# Editing a nanobody against a DUF1273 domain-containing protein

The target is a DUF1273 domain-containing protein from a Clostridiales bacterium.

Target sequence: MNLCNITPPEQTCCFTGHRRIQPSQVEELNKRLSSIIDTLYKEGVRHFRCGGALGFDSLAALAVIRSKREHSDIRLILILPCIDQTHGWSRADERIYERIRESADEVVYTATEYSRQNMLLRDRALVDGCGICVAYMNSASGGTGYTVRYAVRSGLRVLNLGKSAIPIFTTA

Starting nanobody, numbered sequentially: EVQLVESGGGLVQAGGSLRLFCAASGFTVSSYAMAWLRQAPGKRREWVALILTDGYKLYADSVKDRFTISRDNAKNTVSLQMNSLKPEDTAIYFCARFSLFLPDLWGQGTQVTVSS

Here is the predicted structure of the unmutated complex.
């Protein structure tokens, strides 16, 4: 069954954020992610989408995996840009990525090869069909900025955990 | 009947402190994410503070370290302690209940005026 295509938007949350997270912020972000996922779960959200990149994507996916241990009806869906995303990553980062992939309930590849255009296609696929977006955005530029603007234009409820010009708790 | 009623607003000098209260009826505040938002004259409404169901707190950058959101489950209230107030904090302050990170219930608001 393709979970991406049958789930009501109000039950589906995507994550997007920067690839570099200051080590000093990781503990705080993990606490925030756990509390946010718990709140969303209590309100009926069951499907969580992550993009598979380093940084915030990995923290979010790991937080969902932890929550799955307490809530067996949580589903992790990976929306990945290409088959060889981890080319050039450290062995430690590759192991974390593989653990996340193995724990996912569905893995979707939006392209076969990396390109800037394929990354933007992945970003739209991550958002399409979701009702909620949780972001870690400190700058409105770049790929995270693009994804957040797309989510706002698409009517998603957006919560930003970083600094942003995008209003928290509003839709465009 | 569900409702939120804010109180505690008033006039205060810059550098002063004020505590706002939000009394909820018809539902339990600990079952929802609860927030304070504010609207200054001629400005769009902006969020100030959010308290999640497990008690985790989030703040807008402009009020971080000066404002504290709290919840009293026994009184079924949410409060906002505002310290080191600045003239730019002048606004109508609203308590709101959130569902899926969207406000679905508002209070009438309470005016806070910070004079220099």
């Amino acid at each position: 069954m393709n979970l991406c295509n049958i789930t009501p938007p109000e039950q589906t949350c995507c994550f997007t954020g920067h690839r570099r997270i200051q080590p000093s912020q990781v503990e705080e972000l993990n606490k925030r992610l756990s509390s946010i996922i718990d709140t969303l779960y209590k309100e009926g959200v069951r499907h969580f989408r992550c993009g598979g990149a380093l940084g915030f994507d990995s923290l979010a996916a790991l937080a969902v995996i932890r929550s799955k241990r307490e809530h067996s009806d949580i589903r992790l869906i990976l929306i990945l840009p290409c088959i060889d995303q981890t080319h050039g990553w450290s062995r430690a980062d590759e192991r974390i990525y593989e653990r996340i992939r193995e724990s996912a309930d569905e893995v979707v590849y939006t392209a076969t090869e990396y390109s800037r255009q394929n990354m933007l296609l992945r970003d739209r696929a991550l958002v399409d069909g979701c009702g909620i977006c949780v972001a870690y955005m400190n700058s409105a530029s770049g790929g995270t900025g693009y994804t957040v603007r797309y989510a706002v234009r698409s009517g998603l409820r957006v919560l930003n955990l970083g600094k942003s010009a995008i209003p928290i708790f509003t839709t465009a | 009947e569900v409702q939120l009623v804010e109180s505690g607003g008033g006039l205060v000098q810059a550098g002063g402190s004020l505590r706002l209260f939000c009394a909820a009826s018809g539902f339990t505040v600990s079952s929802y994410a609860m927030a304070w938002l504010r609207q200054a004259p001629g400005k769009r409404r902006e969020w100030v503070a959010l308290i999640l169901t497990d008690g985790y707190k989030l703040y807008a950058d402009s009020v971080k370290d000066r404002f504290t959101i709290s919840r009293d489950n026994a009184k079924n209230t949410v409060s906002l302690q505002m310290n080191s107030l600045k003239p730019e904090d002048t606004a109508i302050y609203f308590c709101a209940r959130f569902s899926l990170f969207l406000p679905d219930l508002w209070g009438q608001g309470t005016q806070v005026t910070v004079s220099s």

All structures are computed models, and all binding outcomes are predictions drawn from them rather than measurements.

## 1. T53→I + F101→L

Predicted affinity following T53→I + F101→L turns out much higher. In the binder's CDR2, T53 hydrogen-bonds to target T39; I53 bonds to it through its backbone and adds packing against target T39 and K42. In CDR3, L101 keeps the phenylalanine's contact with target L159 but exchanges target I36 and L40 for I132. Neither edit can be credited alone, and both enter the parent, the best design so far.

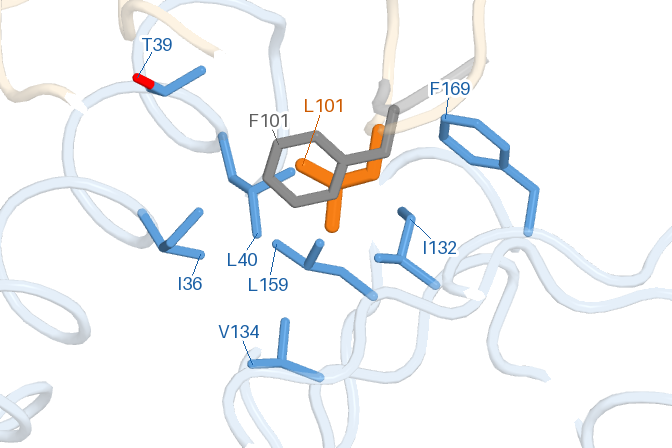
F101→L near target I36, L40, I132 and L159, with the old side chain gray, the new one orange and target residues blue. In every panel, a dashed line is a polar contact in that particular model; only those that persist from model to model count as bonds in the text.

## 2. F98→H + L100→F

Modelled binding after F98→H + L100→F is sharply reduced. In the parent, F98 rests against target F169, and L100 against target E10, I132 and R157. The candidate cannot be placed reliably, so its contacts offer no explanation.

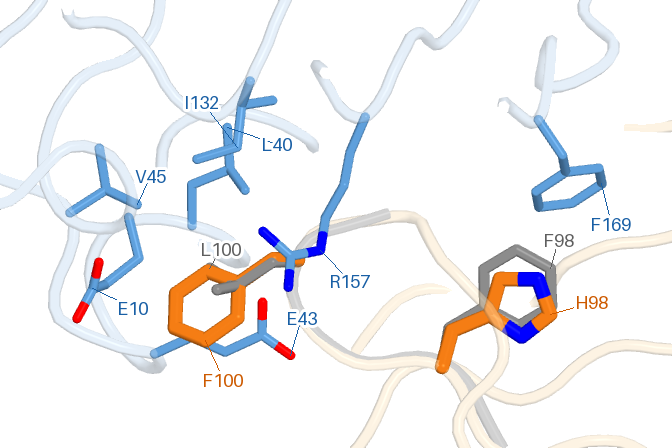
F98→H + L100→F near target E43, I132, R157 and F169.

## 3. L101→D + D104→P

The binder with L101→D + D104→P is a far weaker predicted hit than the parent. No dependable pose emerges. Aspartate may be costly where leucine meets the nonpolar target I132 and L159. Binder D104 has no stable target contact, but proline there could distort CDR3.

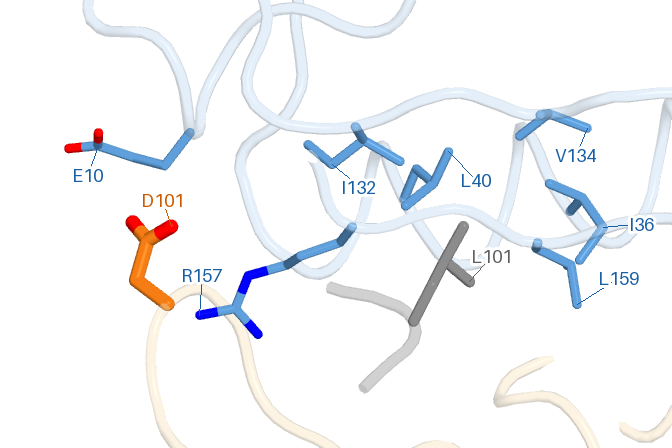
L101→D, overlaid on the parent's pose, near target I132 and L159.

## 4. I53→P + Y56→F

There is reason to expect that I53→P + Y56→F makes binding much weaker. The parent's I53 backbone bonds to target T39, while its Y56 lies along target K31, R32 and S35. The new pose is uncertain. Proline removes a backbone NH and may disrupt the bond, although the lost tyrosine hydroxyl could also matter.

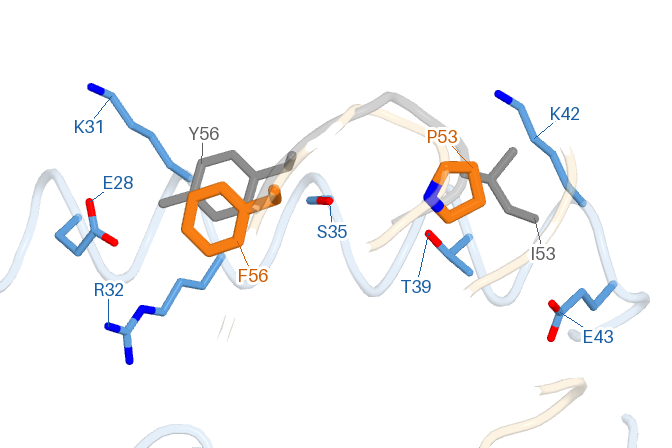
I53→P + Y56→F near target R32, S35, T39 and K42.

## 5. L100→F

The binder bearing L100→F underperforms the parent in the prediction. F100 keeps the backbone hydrogen bond to target E43, and its packing shifts from target E10 to E43 and V45. Binder Y56 also regains a bond to target E28. These contacts do not readily explain the decline.

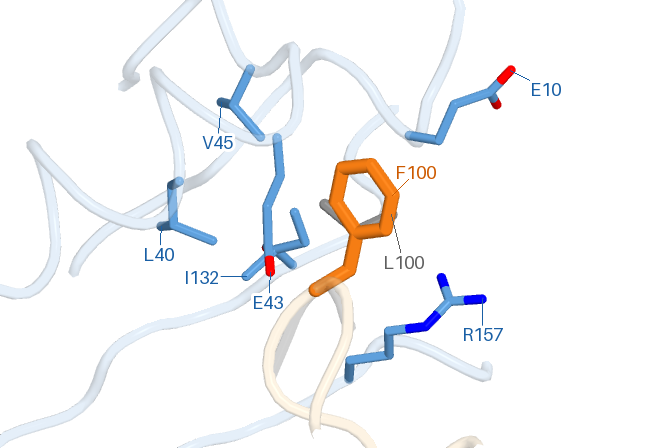
L100→F near target E10, E43, V45 and I132.

## 6. L52→D + L100→V

The L52→D + L100→V candidate is predicted to bind far less tightly than the parent. It has no trustworthy pose. Binder L52 sits against target S35 and I36, where burying a carboxylate is probably unfavorable, but the effect of shortening binder L100 cannot be separated out.

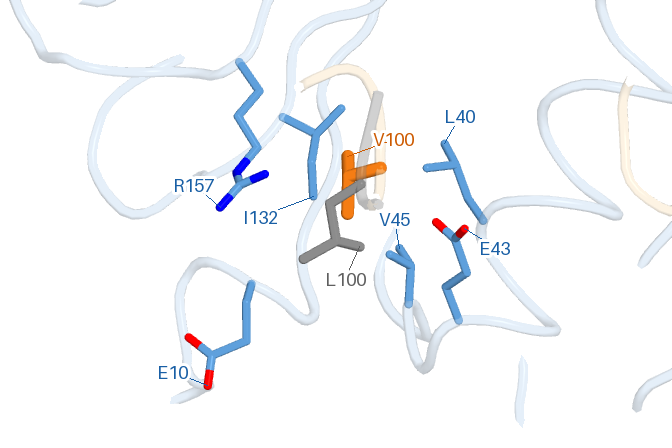
L100→V, overlaid on the parent's pose, near target E43, I132 and R157.

## 7. I53→S

Computed affinity following I53→S turns out much lower. Serine still hydrogen-bonds to target T39 but loses isoleucine's packing against target T39 and K42. Nonpolar bulk over this helix appears to supply something a hydrogen bond alone does not.

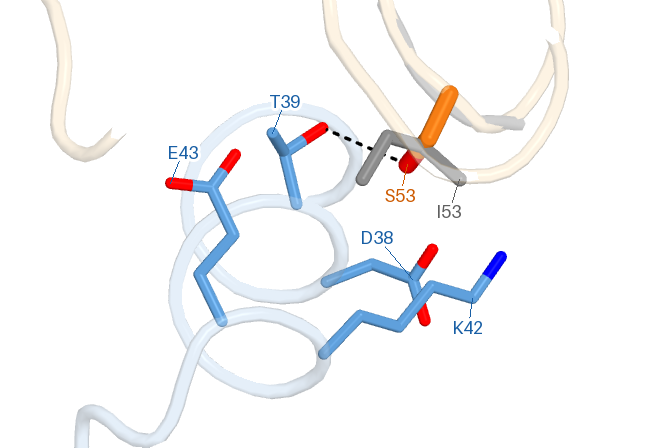
I53→S near target T39 and K42.

## 8. I53→D

Predicted binding after I53→D is greatly reduced. The model gives no reliable placement. Aspartate would presumably cover target T39 and K42 less well than isoleucine, and would bring negative charge near target D38 and E43.

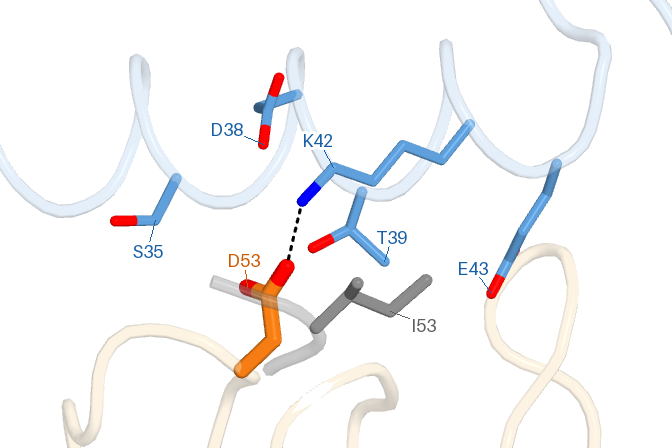
I53→D near target D38, T39, K42 and E43.

## 9. S99→R + L101→Y

With S99→R + L101→Y, the binder is a much weaker computed hit than the parent. R99, like the serine, only grazes target E43 and R157. Y101 trades target I132 for I36 and L40, resembling the original phenylalanine, and binder L100 loses its packing against target R157. An aromatic ring at 101 may seat the loop poorly, though neither edit is isolated.

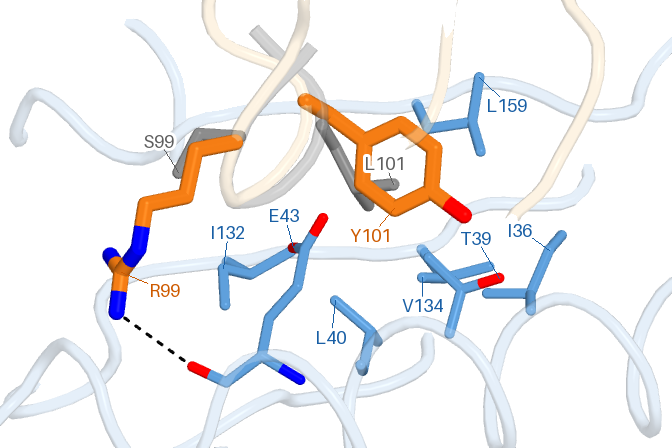
S99→R + L101→Y near target I36, L40, E43 and L159.

## 10. L100→F + L102→Y

L100→F + L102→Y is expected to make binding neither stronger nor weaker, and the parent is kept. F100 makes the same contacts as in candidate 5. Y102 retains leucine's contact with target R157 and extends to target F169 and T170. Since L100→F alone is unfavorable, the tyrosine's wider reach may compensate.

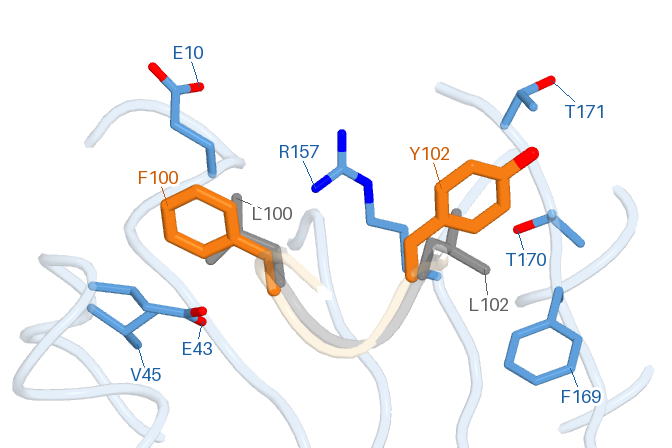
L100→F + L102→Y near target V45, R157, F169 and T170.

## 11. Y56→L

The binder bearing Y56→L is predicted to underperform the parent. Leucine still lies along target K31, R32 and S35, but binder I53 loses its backbone bond to target T39. The tyrosine may help hold CDR2 in position on the helix.

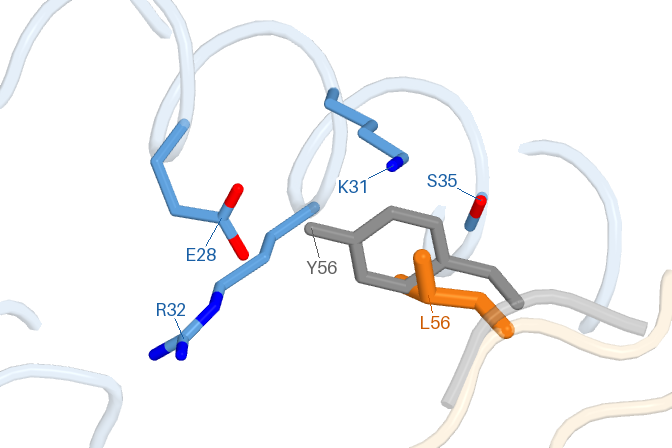
Y56→L near target E28, K31, R32 and S35.

## 12. S99→R + L100→Q

The S99→R + L100→Q candidate is modelled as binding far more tightly than the parent. Where S99 hardly reaches the target, R99 packs against target E43 and bonds to its backbone. Q100 keeps leucine's backbone bond and adds hydrogen bonds to target R157 and the backbones of target E10 and E43. Binder L101 also gains contact with target R157.

Long polar side chains plausibly suit this site because they can both pack and reach backbone groups. The individual contributions are unresolved, and both edits are carried forward.

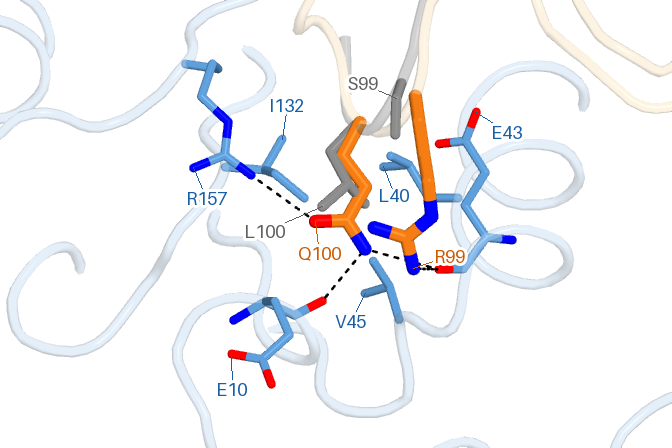
S99→R + L100→Q near target E10, E43, V45 and R157.

## 13. D54→N

Modelled affinity following D54→N turns out lower. Asparagine preserves the hydrogen bond to target S35 and removes a like-charge pairing with target D38. However, binder L52 loses contact with target T39, and binder Y56 with target K31. Looser CDR2 packing may outweigh the electrostatic relief.

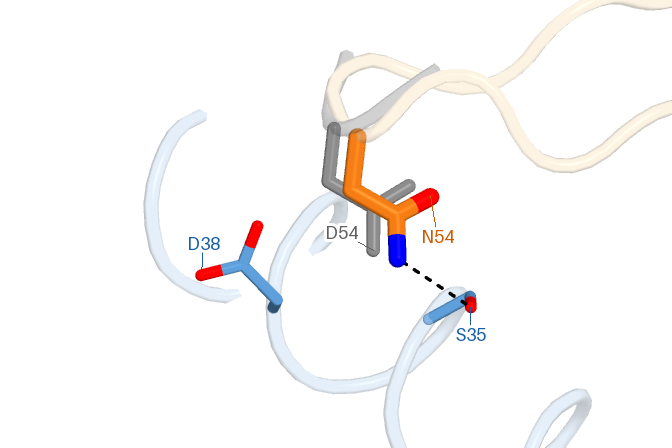
D54→N near target S35 and D38.

## 14. F98→V

Predicted binding after F98→V is improved, and this candidate becomes the parent. Both side chains only brush target E43, while binder L58 gains contact with target A165. Local contacts do not explain the gain; the smaller residue may let the binder settle differently.

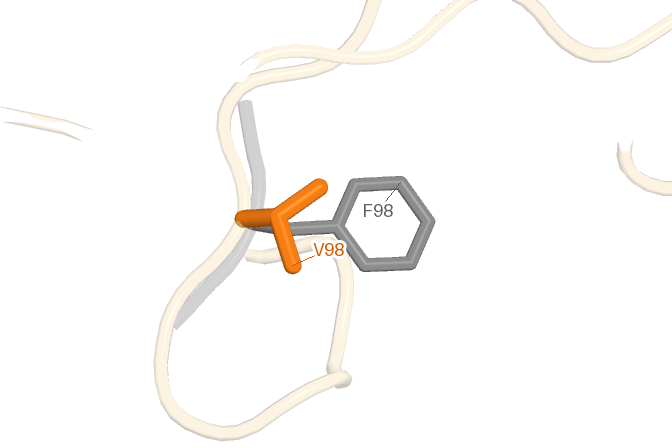
F98→V, with no target residue close enough to be drawn.

## 15. Y56→P + L101→I

The binder with Y56→P + L101→I is a far weaker predicted hit than the parent. The parent's Y56 packs along the helix and bonds to target E28, and its L101 touches target R157, L159 and F169. The candidate's pose is unresolved. Proline probably sacrifices the tyrosine's contacts, and isoleucine's different branching may add to the cost.

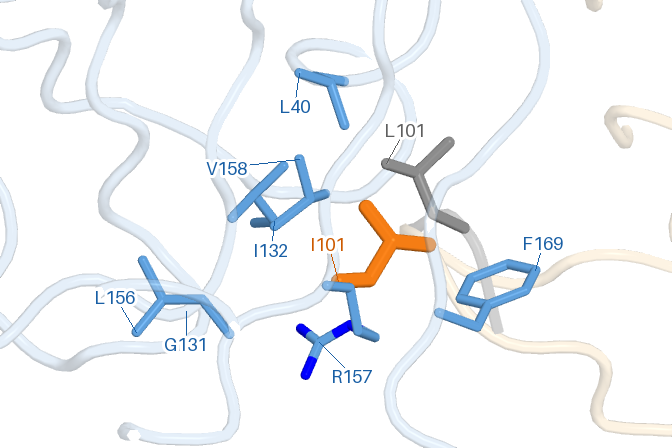
L101→I, overlaid on the parent's pose, near target I132, R157 and F169.

## 16. Q100→V

There is reason to expect that Q100→V leaves binding about the same, so the parent stays. Valine loses glutamine's side-chain hydrogen bonds, and binder D61 loses a bond to target S164. Backbone bonds to target E43 and R157 persist, as does packing against target E43 and I132. In this parent, those retained contacts appear to matter more than the amide.

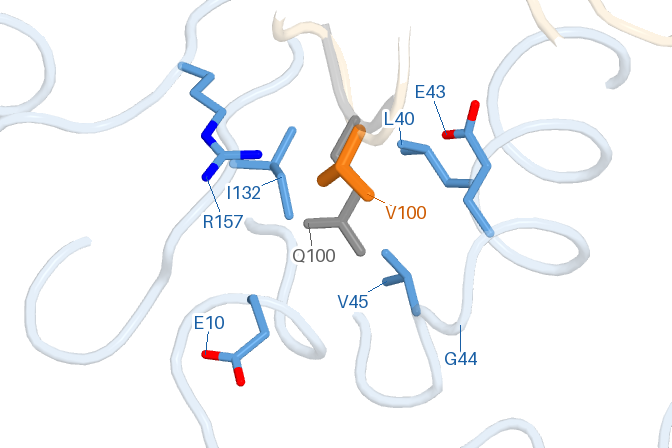
Q100→V near target E10, E43, I132 and R157.

## 17. L50→P + L58→R

The binder bearing L50→P + L58→R falls far below the parent in the prediction. In the parent, L50 touches target P167, and L58 meets target R32, L159 and A165. No convincing pose results. Proline could disturb the binder's strand, and arginine could be repelled by target R32.

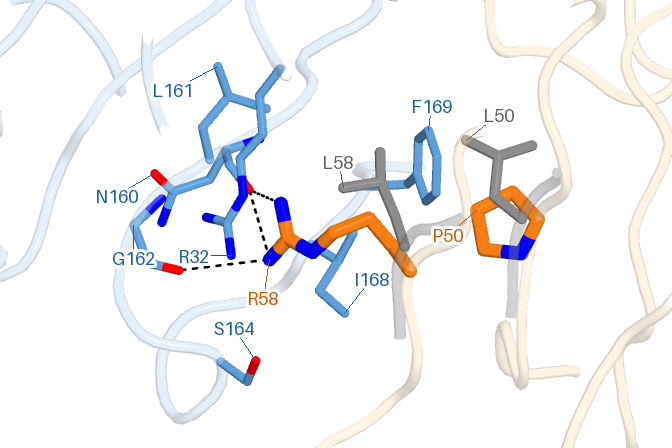
L50→P + L58→R near target R32, S164 and F169.

## Final design and target preferences

The best design is candidate 14, which carries T53→I + F98→V + S99→R + L100→Q + F101→L and is predicted to bind far better than the start.

Final sequence: EVQLVESGGGLVQAGGSLRLFCAASGFTVSSYAMAWLRQAPGKRREWVALILIDGYKLYADSVKDRFTISRDNAKNTVSLQMNSLKPEDTAIYFCARVRQLLPDLWGQGTQVTVSS

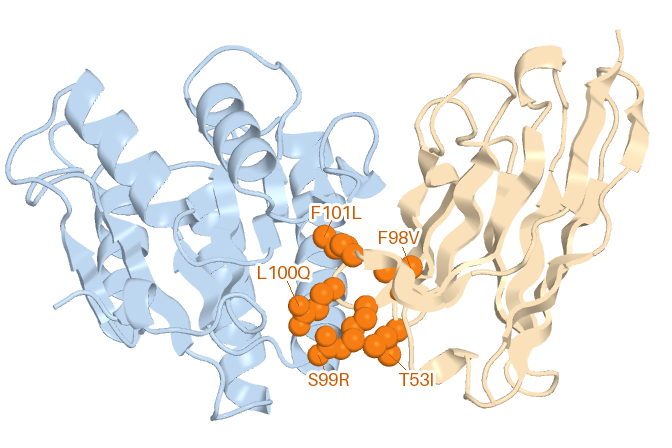
The final complex, with the target pale blue, the binder pale orange and side chains that differ from the start as orange spheres.

Along the target helix from E28 to E43, the predictions favor close CDR2 packing. Single edits support isoleucine at binder position 53, aspartate at 54 and tyrosine at 56. Binder L52 and L58 extend this surface, while binder W47, L50 and D61 meet the target's C-terminal stretch, although none of these is tested alone.

In CDR3, they favor valine over phenylalanine at 98 and, as part of paired edits, arginine at 99 against target E43 and leucine at 101 against target L159. Alongside R99, position 100 accepts glutamine or valine, with its backbone bonded to target E43 and R157. Position 102 covers target R157 with leucine, and tyrosine may also serve.

The predictions disfavor serine or aspartate at binder position 53, asparagine at 54, leucine at 56 and phenylalanine introduced alone at 100. Less certainly, because the evidence comes from paired edits, they argue against prolines in CDR2, aromatic rings at 101, and charges in place of the packing leucines at 52, 58 and 101.